The target is the minor tail protein: MKFSGDYLYRARVVAYPEGSHHDVDYGGEIHTEPVPGWRPPGWRPEGNYIDIMNTDEFVWPVTNQVYASRTTAKKRADLLESFGATAVVERSSRIEWPEEAAS

The starting antibody Fv, numbered sequentially along each chain: VH: QVQLQESGGGLVNLGGSMTLSCVASGFTFSDYDMSWVRQTPEKTLELVAAIDRNSKFTYYPDTLKGRVTISRDNAKKTLYLQMSSLNFEDTALYYCARALSWHSPMDYWGQGTTVTVSS VL: DIELTQSPPSLPVSLGDQVSISCRSSQSLEFEDLPIQLHWYLQKPGQSPKLVIYKVSRRFSGVPDRFSGSGSGTDFTLKISRVAAEDLGLYFCSQNMGKSFTFGSGTKLEIK

The two are predicted to dock like this:
Amino acid sequence: MKFSGDYLYRARVVAYPEGSHHDVDYGGEIHTEPVPGWRPPGWRPEGNYIDIMNTDEFVWPVTNQVYASRTTAKKRADLLESFGATAVVERSSRIEWPEEAAS
Amino acid sequence: QVQLQESGGGLVNLGGSMTLSCVASGFTFSDYDMSWVRQTPEKTLELVAAIDRNSKFTYYPDTLKGRVTISRDNAKKTLYLQMSSLNFEDTALYYCARALSWHSPMDYWGQGTTVTVSS
Amino acid sequence: DIELTQSPPSLPVSLGDQVSISCRSSQSLEFEDLPIQLHWYLQKPGQSPKLVIYKVSRRFSGVPDRFSGSGSGTDFTLKISRVAAEDLGLYFCSQNMGKSFTFGSGTKLEIK
């Protein structure tokens, strides 16, 4: 296991584009979920996307994944923003390792 | 109140054919992707077929391709499953289930309709 | 098809126990920048399956916070921190990778 720094980083979405999400009833509670069939303006499936996904619909990239490098988190934030989201890069508190017990 | 009501099960002969139906109410059927999932007597769950809300994409497991067809009629809020060349392994409880999108879980399942294949 | 193998197949417990159920896939469920489509269902006796956890770690509406999910790659876990009577039944994981749509082999959570 390698750690090269004292912090972890993530890309967090602050806001999605208007019209990209809607409220749905999930088991009696309202959840905000992507609108089926919504896509960023100009987005089209490219390469082998349809063959792999078995759909031509847009799927939002994962958020809140933790990275060891700010640059990697920034690339994820930029990707989300290229689809019209507002995203921020967040830094964790300093990583602290507990004192290892002798055993 | 979301409801999914399966029908069309029963006893069928080995090698025969059948059609199952699932009538939806309490939600906008045309906004949801739909699936048929069966549960064998051993309680194993198997995806039988799936269809997106526009009938543009379907999925069938390789073991069922060629003898199973899923379709939907959004105006009638009804999902269908056609099966042919039935064998004993097709004996199961068949559920209709919905999903918000193609890559979403099945958040609502009907009560199922039982198919029993006999000789 | 992507095979999902659950362990253990049967898990006897006492109420209040902390338990973990494993789901292992025959190939990685990670695909580029997309969320992992690994979900967990509970089927109580005489009932249809009900969604518990979706996309690895997200609790479905009405599911208590004693349920949690985790995992990546090929290894996924459902954890119940204090088992209650309403948690007993048959647990299935599932995945949908677009070209494969399968359920796990099942884990029965039952009283010792």

No experiment stands behind these structures or binding outcomes; all are computed predictions.

The heavy-chain F57Y variant of round 1 is expected to bind more strongly than the starting design. This CDR-H2 ring still lies against target Asn54, Thr55 and Asp56, but trades contact with Ile50 for a hydrogen bond to the Asp56 backbone, a plausible benefit of the added hydroxyl. The variant becomes the reference, the best design so far, on which new mutations are made.

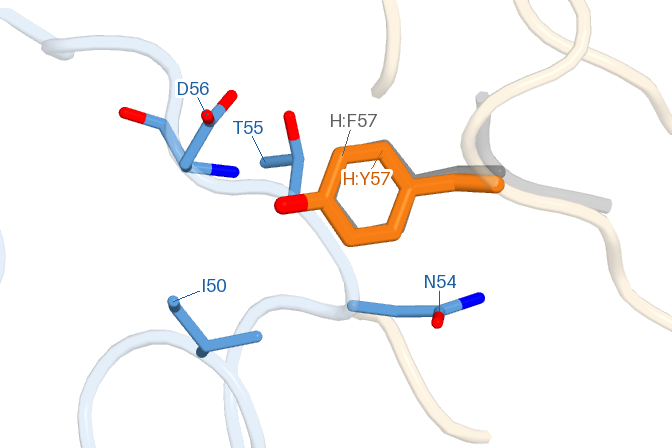
Heavy-chain F57Y, old side chain gray and new orange, with target Ile50, Asn54, Thr55 and Asp56 in blue. Dashes in these pictures mark polar contacts in a single prediction; the text follows the consensus of the predictions, so the two can differ.

Against the reference, light-chain D33Y in round 2 is predicted to make a poorer binder. The CDR-L1 aspartate forms a salt bridge with target Arg76, touches Leu79 and shares a backbone hydrogen bond with Val62. In this setting tyrosine only grazes target Trp60 to Val62, and new polar contacts elsewhere apparently fail to compensate.

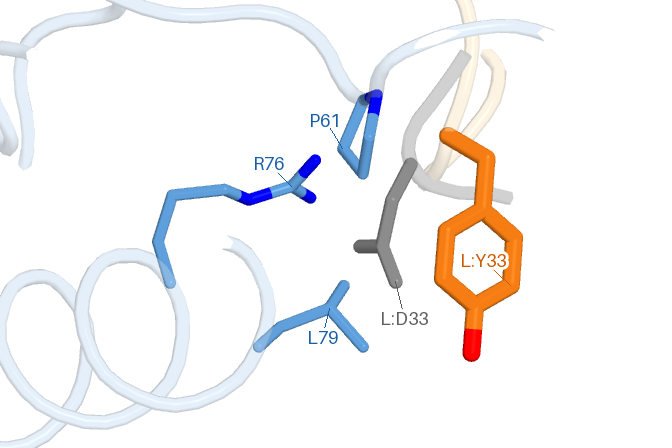
Light-chain D33Y with target Pro61, Arg76 and Leu79.

Round 3 combines heavy-chain T58Y+Y59W+S101D with light-chain S61F, and modeling suggests the antibody loses affinity. Two hydrogen bonds disappear, from the heavy-chain Thr58 backbone to target Asn54 and from light-chain Ser61 to the target Tyr26 backbone. The larger rings find no new partners in exchange, which may explain the decline.

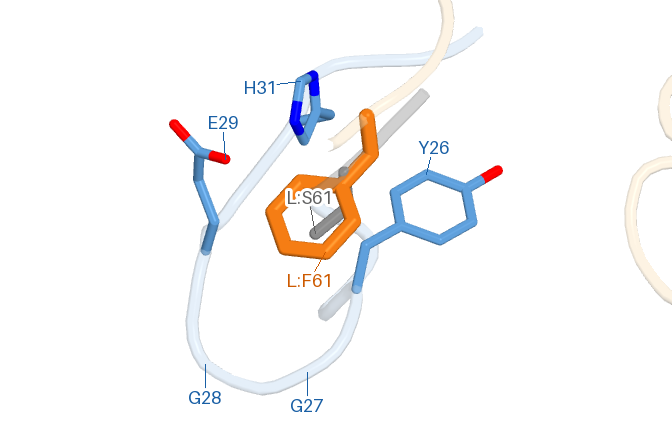
Light-chain S61F with target Tyr26, Glu29 and His31.

In round 4, heavy-chain R53G+W102F with light-chain D33N+L34K is expected to bind far more weakly. The variant cannot be placed reliably, so only the old contacts offer clues. The mutations remove the charges paired with target Glu57 and Arg76, drop tryptophan's hydrogen-bond donor beside Asn54, and put a charge where leucine meets hydrophobic Met53 and Val59.

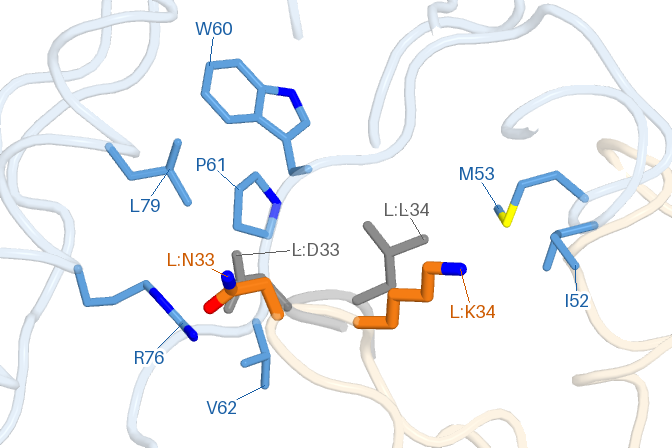
Light-chain D33N+L34K laid onto the reference's pose, with target Met53, Val62, Arg76 and Leu79.

Heavy-chain Y57F with light-chain F31H+L34V+F60A, in round 5, is predicted to make a much poorer binder. No trustworthy complex emerges. The original light-chain residues cover target Ile52, Met53, Val59 and Tyr26, and smaller or more polar replacements probably cover them less well.

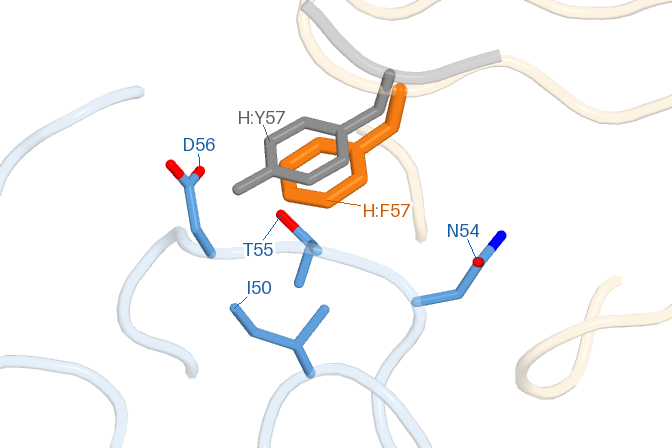
Heavy-chain Y57F with target Ile50 and Asn54 to Asp56.

With heavy-chain S101T and light-chain G98E in round 6, modeling suggests a large loss of affinity and leaves the binding mode uncertain. Heavy-chain Ser101 has no lasting target contact, while the backbone of light-chain Gly98 hydrogen-bonds to target Asn54. Glutamate may be a poor fit there, but the two effects cannot be separated.

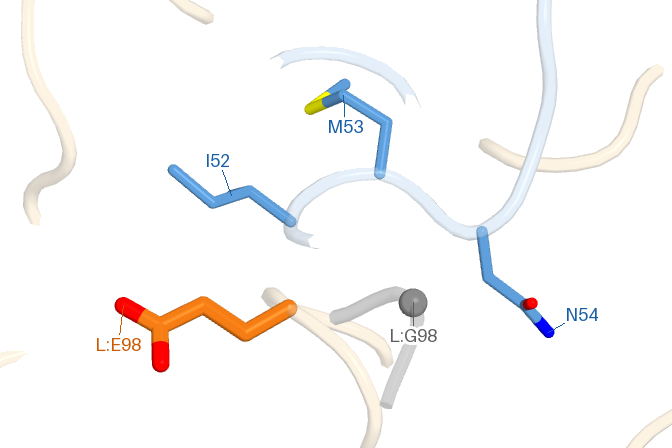
Light-chain G98E with target Ile52, Met53 and Asn54.

The round 7 variant, heavy-chain R53K+K56V with light-chain L34Y+S61L, is expected to show far weaker binding. Its position on the target is unresolved. Valine cannot keep lysine's salt bridge to target Asp56, and tyrosine may crowd the space beside target Met53 and Val59.

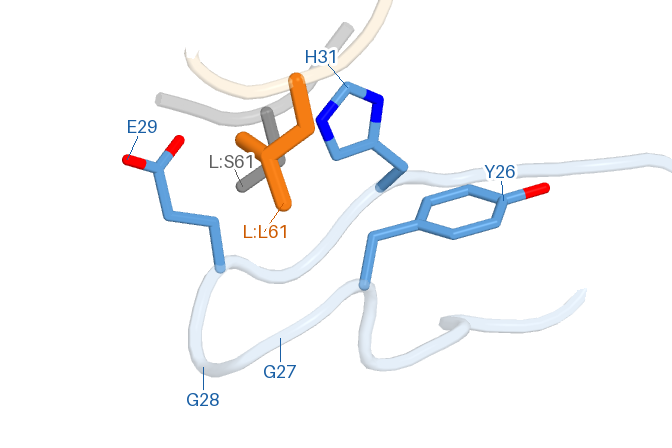
Light-chain S61L with target Tyr26, Glu29 and His31.

In round 8, heavy-chain Y57F+D107E with light-chain D33H+P35T is predicted to leave a poorer binder. Heavy-chain Glu107 still touches target Tyr26, but the salt bridge to target Arg76 goes, along with hydrogen bonds to Asp56 and Asn54. Light-chain Thr35 only brushes target Val62. These losses probably add up.

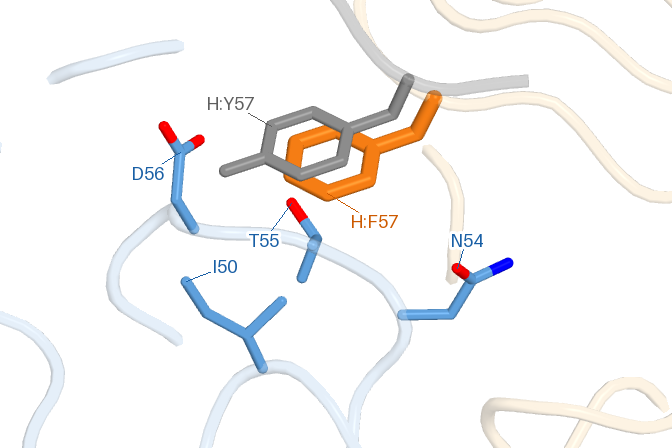
Heavy-chain Y57F beside target Ile50, Asn54, Thr55 and Asp56.

Round 9 brings heavy-chain W102I+H103P and light-chain F60V+S61L, and modeled affinity falls sharply, with no dependable structure. The original CDR-H3 pair hydrogen-bonds to the target backbone at Asn54 and Met53, which isoleucine and proline side chains cannot do. Valine also removes the ring resting on target Tyr26.

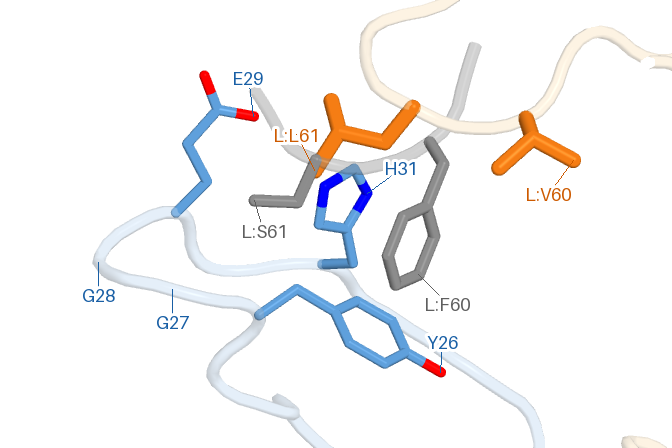
Light-chain F60V+S61L with target Tyr26, Glu29 and His31.

Heavy-chain Y57F with light-chain P35Q, in round 10, is expected to bind more weakly than the reference. Glutamine keeps proline's contact with target Val62. The likely costs are two lost hydrogen bonds, from heavy-chain Tyr57 to target Asp56 and from light-chain Gly98 to target Asn54.

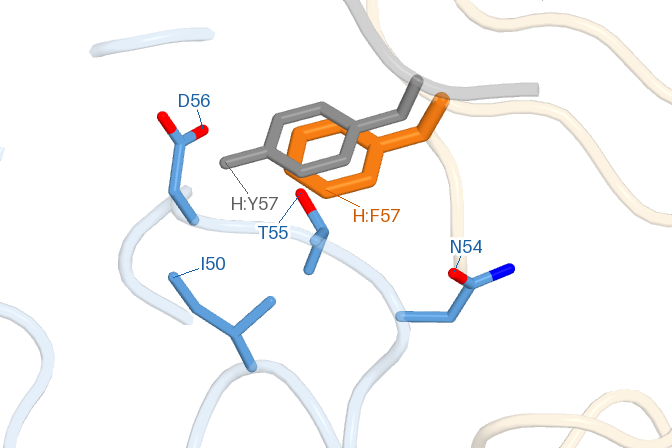
Heavy-chain Y57F near target Ile50 and Asn54 to Asp56.

In round 11, heavy-chain D107Y with light-chain G98L is predicted to make a better binder. In CDR-H3, an aromatic ring replaces a charge against target Tyr26, which also gains a hydrogen bond from heavy-chain Arg98. In CDR-L3, leucine exchanges glycine's bond to target Asn54 for hydrophobic contact with Ile52. The better chemical match seems to outweigh losses elsewhere, including the hydrogen bond of heavy-chain Tyr57. Both mutations join the reference.

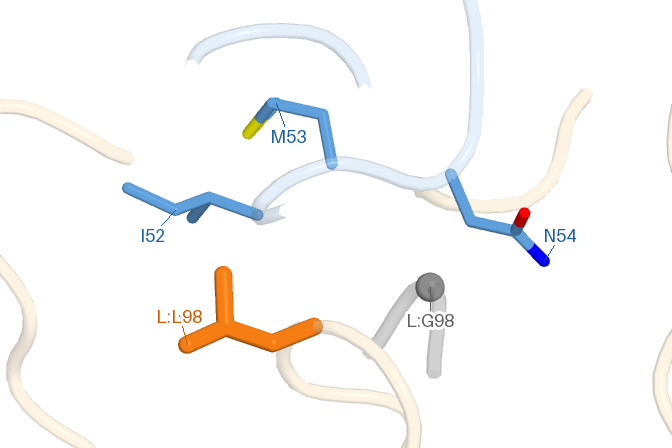
Light-chain G98L with target Ile52, Met53 and Asn54.

Upon light-chain P35E in round 12, modeling suggests the antibody loses affinity. Proline touches target Pro61 and Val62, whereas glutamate reaches only Val62, and contacts with target Tyr26, Ile52 and Thr55 also slip. Proline's rigid ring may help hold CDR-L1 in shape.

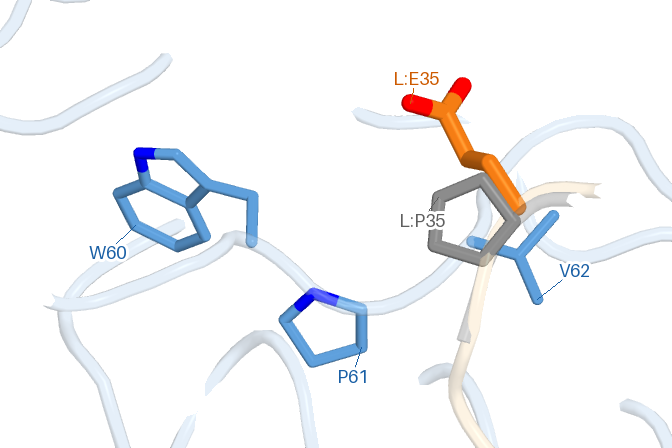
Light-chain P35E with target Trp60, Pro61 and Val62.

The round 13 variant, heavy-chain Y57F with light-chain D33Y+Y54F+R58Y, is expected to bind more strongly and becomes the reference. Unlike in round 2, light-chain Tyr33 keeps the backbone bond to target Val62 and the contacts with Arg76 and Leu79, while adding Pro61. Heavy-chain Phe57 retains its partners, as do light-chain Phe54 (target His31) and Tyr58 (target Thr63), and heavy-chain Tyr107 now also reaches target His31.

The heavy-chain Tyr57 hydrogen bond and light-chain Asp33 salt bridge are already absent before this round, perhaps making those residues cheaper to replace. No single mutation can claim the gain.

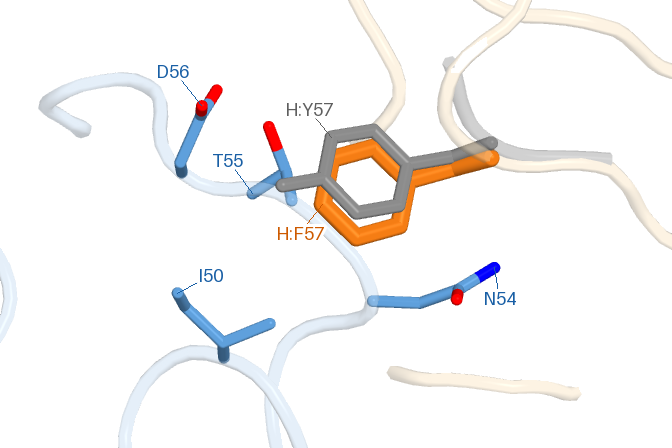
Heavy-chain Y57F with target Ile50, Asn54, Thr55 and Asp56.

Against this reference, heavy-chain Y107D in round 14 is predicted to leave a far poorer binder. Without the ring that spans target Tyr26 and His31, no reliable arrangement is found. Earlier designs tolerate aspartate here, but this one appears to depend on the tyrosine.

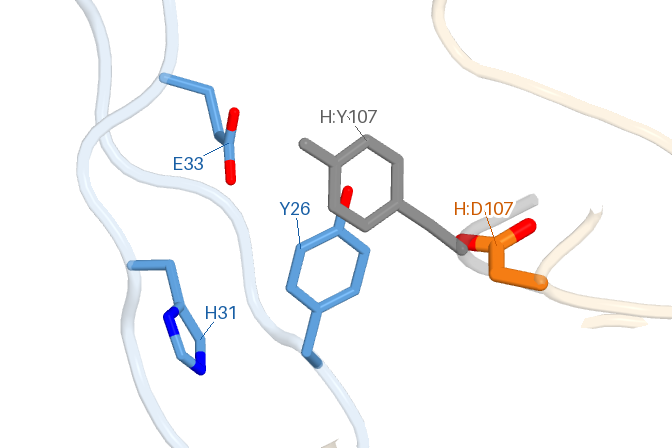
Heavy-chain Y107D with target Tyr26, His31 and Glu33.

With light-chain F60Y in round 15, modeling suggests a steep loss of affinity. The CDR-L2 ring still meets target Tyr26 and His31, yet heavy-chain Trp102, Tyr107 and Tyr108 lose their packing against target Asn54, His31 and Tyr26, respectively. The extra hydroxyl may nudge CDR-H3 out of place.

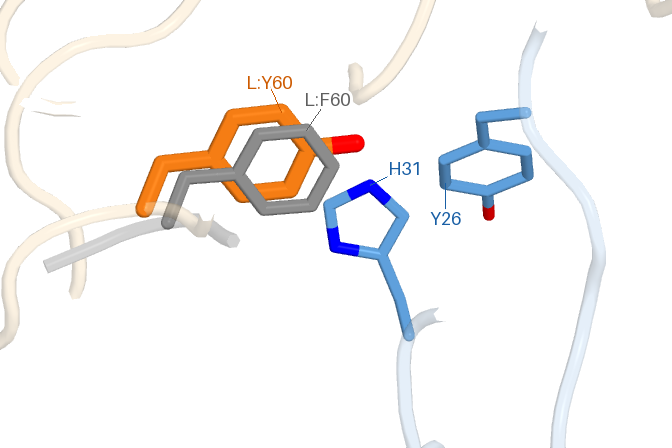
Light-chain F60Y with target Tyr26 and His31.

In round 16, heavy-chain S55G with light-chain P35E is expected to bind far more weakly. Heavy-chain position 55 has no stable target contact before or after. Glutamate again gives up target Pro61, and heavy-chain contacts with target Tyr26 and His31 fall away, consistent with a structural role for proline, though glycine may contribute.

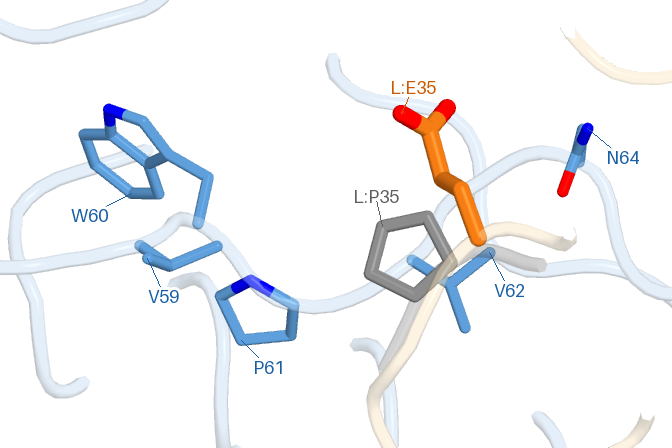
Light-chain P35E with target Val59 to Val62 and Asn64.

Heavy-chain F57I+T58V with light-chain L34N+P35R, in round 17, is predicted to make a much poorer binder. The modeled complex is too uncertain to read. Removing the ring beside target Ile50 and turning the partners of target Met53 and Pro61 polar probably erodes packing on both chains.

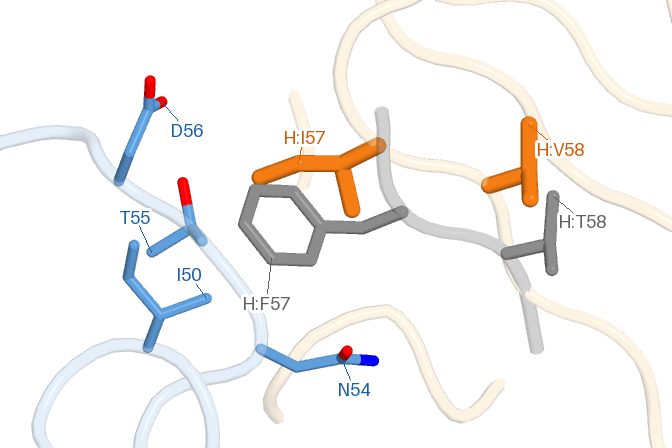
Heavy-chain F57I+T58V with target Ile50 and Asn54 to Asp56.

Upon heavy-chain R53I in round 18, modeling suggests a large drop in affinity. Arginine's salt bridge to target Glu57 disappears, and isoleucine finds no lasting partner. Target Glu57 now sits near heavy-chain Asp33, so an attraction has probably given way to a repulsion.

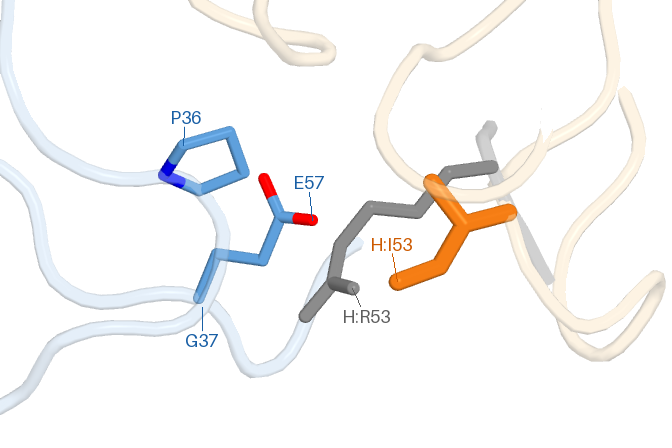
Heavy-chain R53I with target Pro36, Gly37 and Glu57.

The best design overall comes from round 13 and differs from the start by heavy-chain D107Y and light-chain D33Y+Y54F+R58Y+G98L. It is predicted to bind far better than the starting antibody, with moderate confidence in the modeled interface.

Its sequence: VH: QVQLQESGGGLVNLGGSMTLSCVASGFTFSDYDMSWVRQTPEKTLELVAAIDRNSKFTYYPDTLKGRVTISRDNAKKTLYLQMSSLNFEDTALYYCARALSWHSPMYYWGQGTTVTVSS VL: DIELTQSPPSLPVSLGDQVSISCRSSQSLEFEYLPIQLHWYLQKPGQSPKLVIFKVSYRFSGVPDRFSGSGSGTDFTLKISRVAAEDLGLYFCSQNMLKSFTFGSGTKLEIK

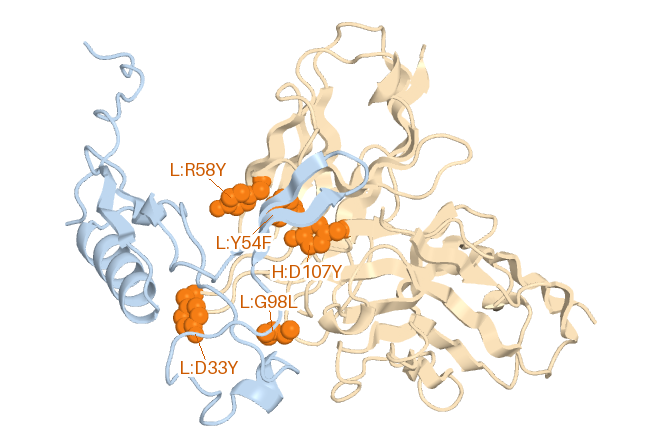
The final complex, target pale blue and antibody pale orange, with side chains that differ from the start as orange spheres.

For this target, the predictions favor aromatic rings against its Tyr26 and His31, supplied by heavy-chain Tyr107 and light-chain Phe60, a positive heavy-chain Arg53 facing its Glu57, and light-chain Pro35 beside its Pro61 and Val62. Single mutations support each of these choices.

Evidence from combined mutations is less direct. It favors heavy-chain Lys56 opposite target Asp56, heavy-chain Trp102 and His103 for hydrogen bonds to the target backbone, and hydrophobic light-chain Phe31, Leu34 and Leu98 over target Ile52 and Met53. Heavy-chain position 57 suits phenylalanine or tyrosine, and light-chain position 33 aspartate or tyrosine, depending on the surrounding design.

The changes to avoid, by these predictions, are stripping the positive charges from CDR-H2, making the hydrophobic contacts charged or polar, replacing the CDR-L1 proline, and disturbing the rings around target Tyr26, even by one hydroxyl on light-chain Phe60.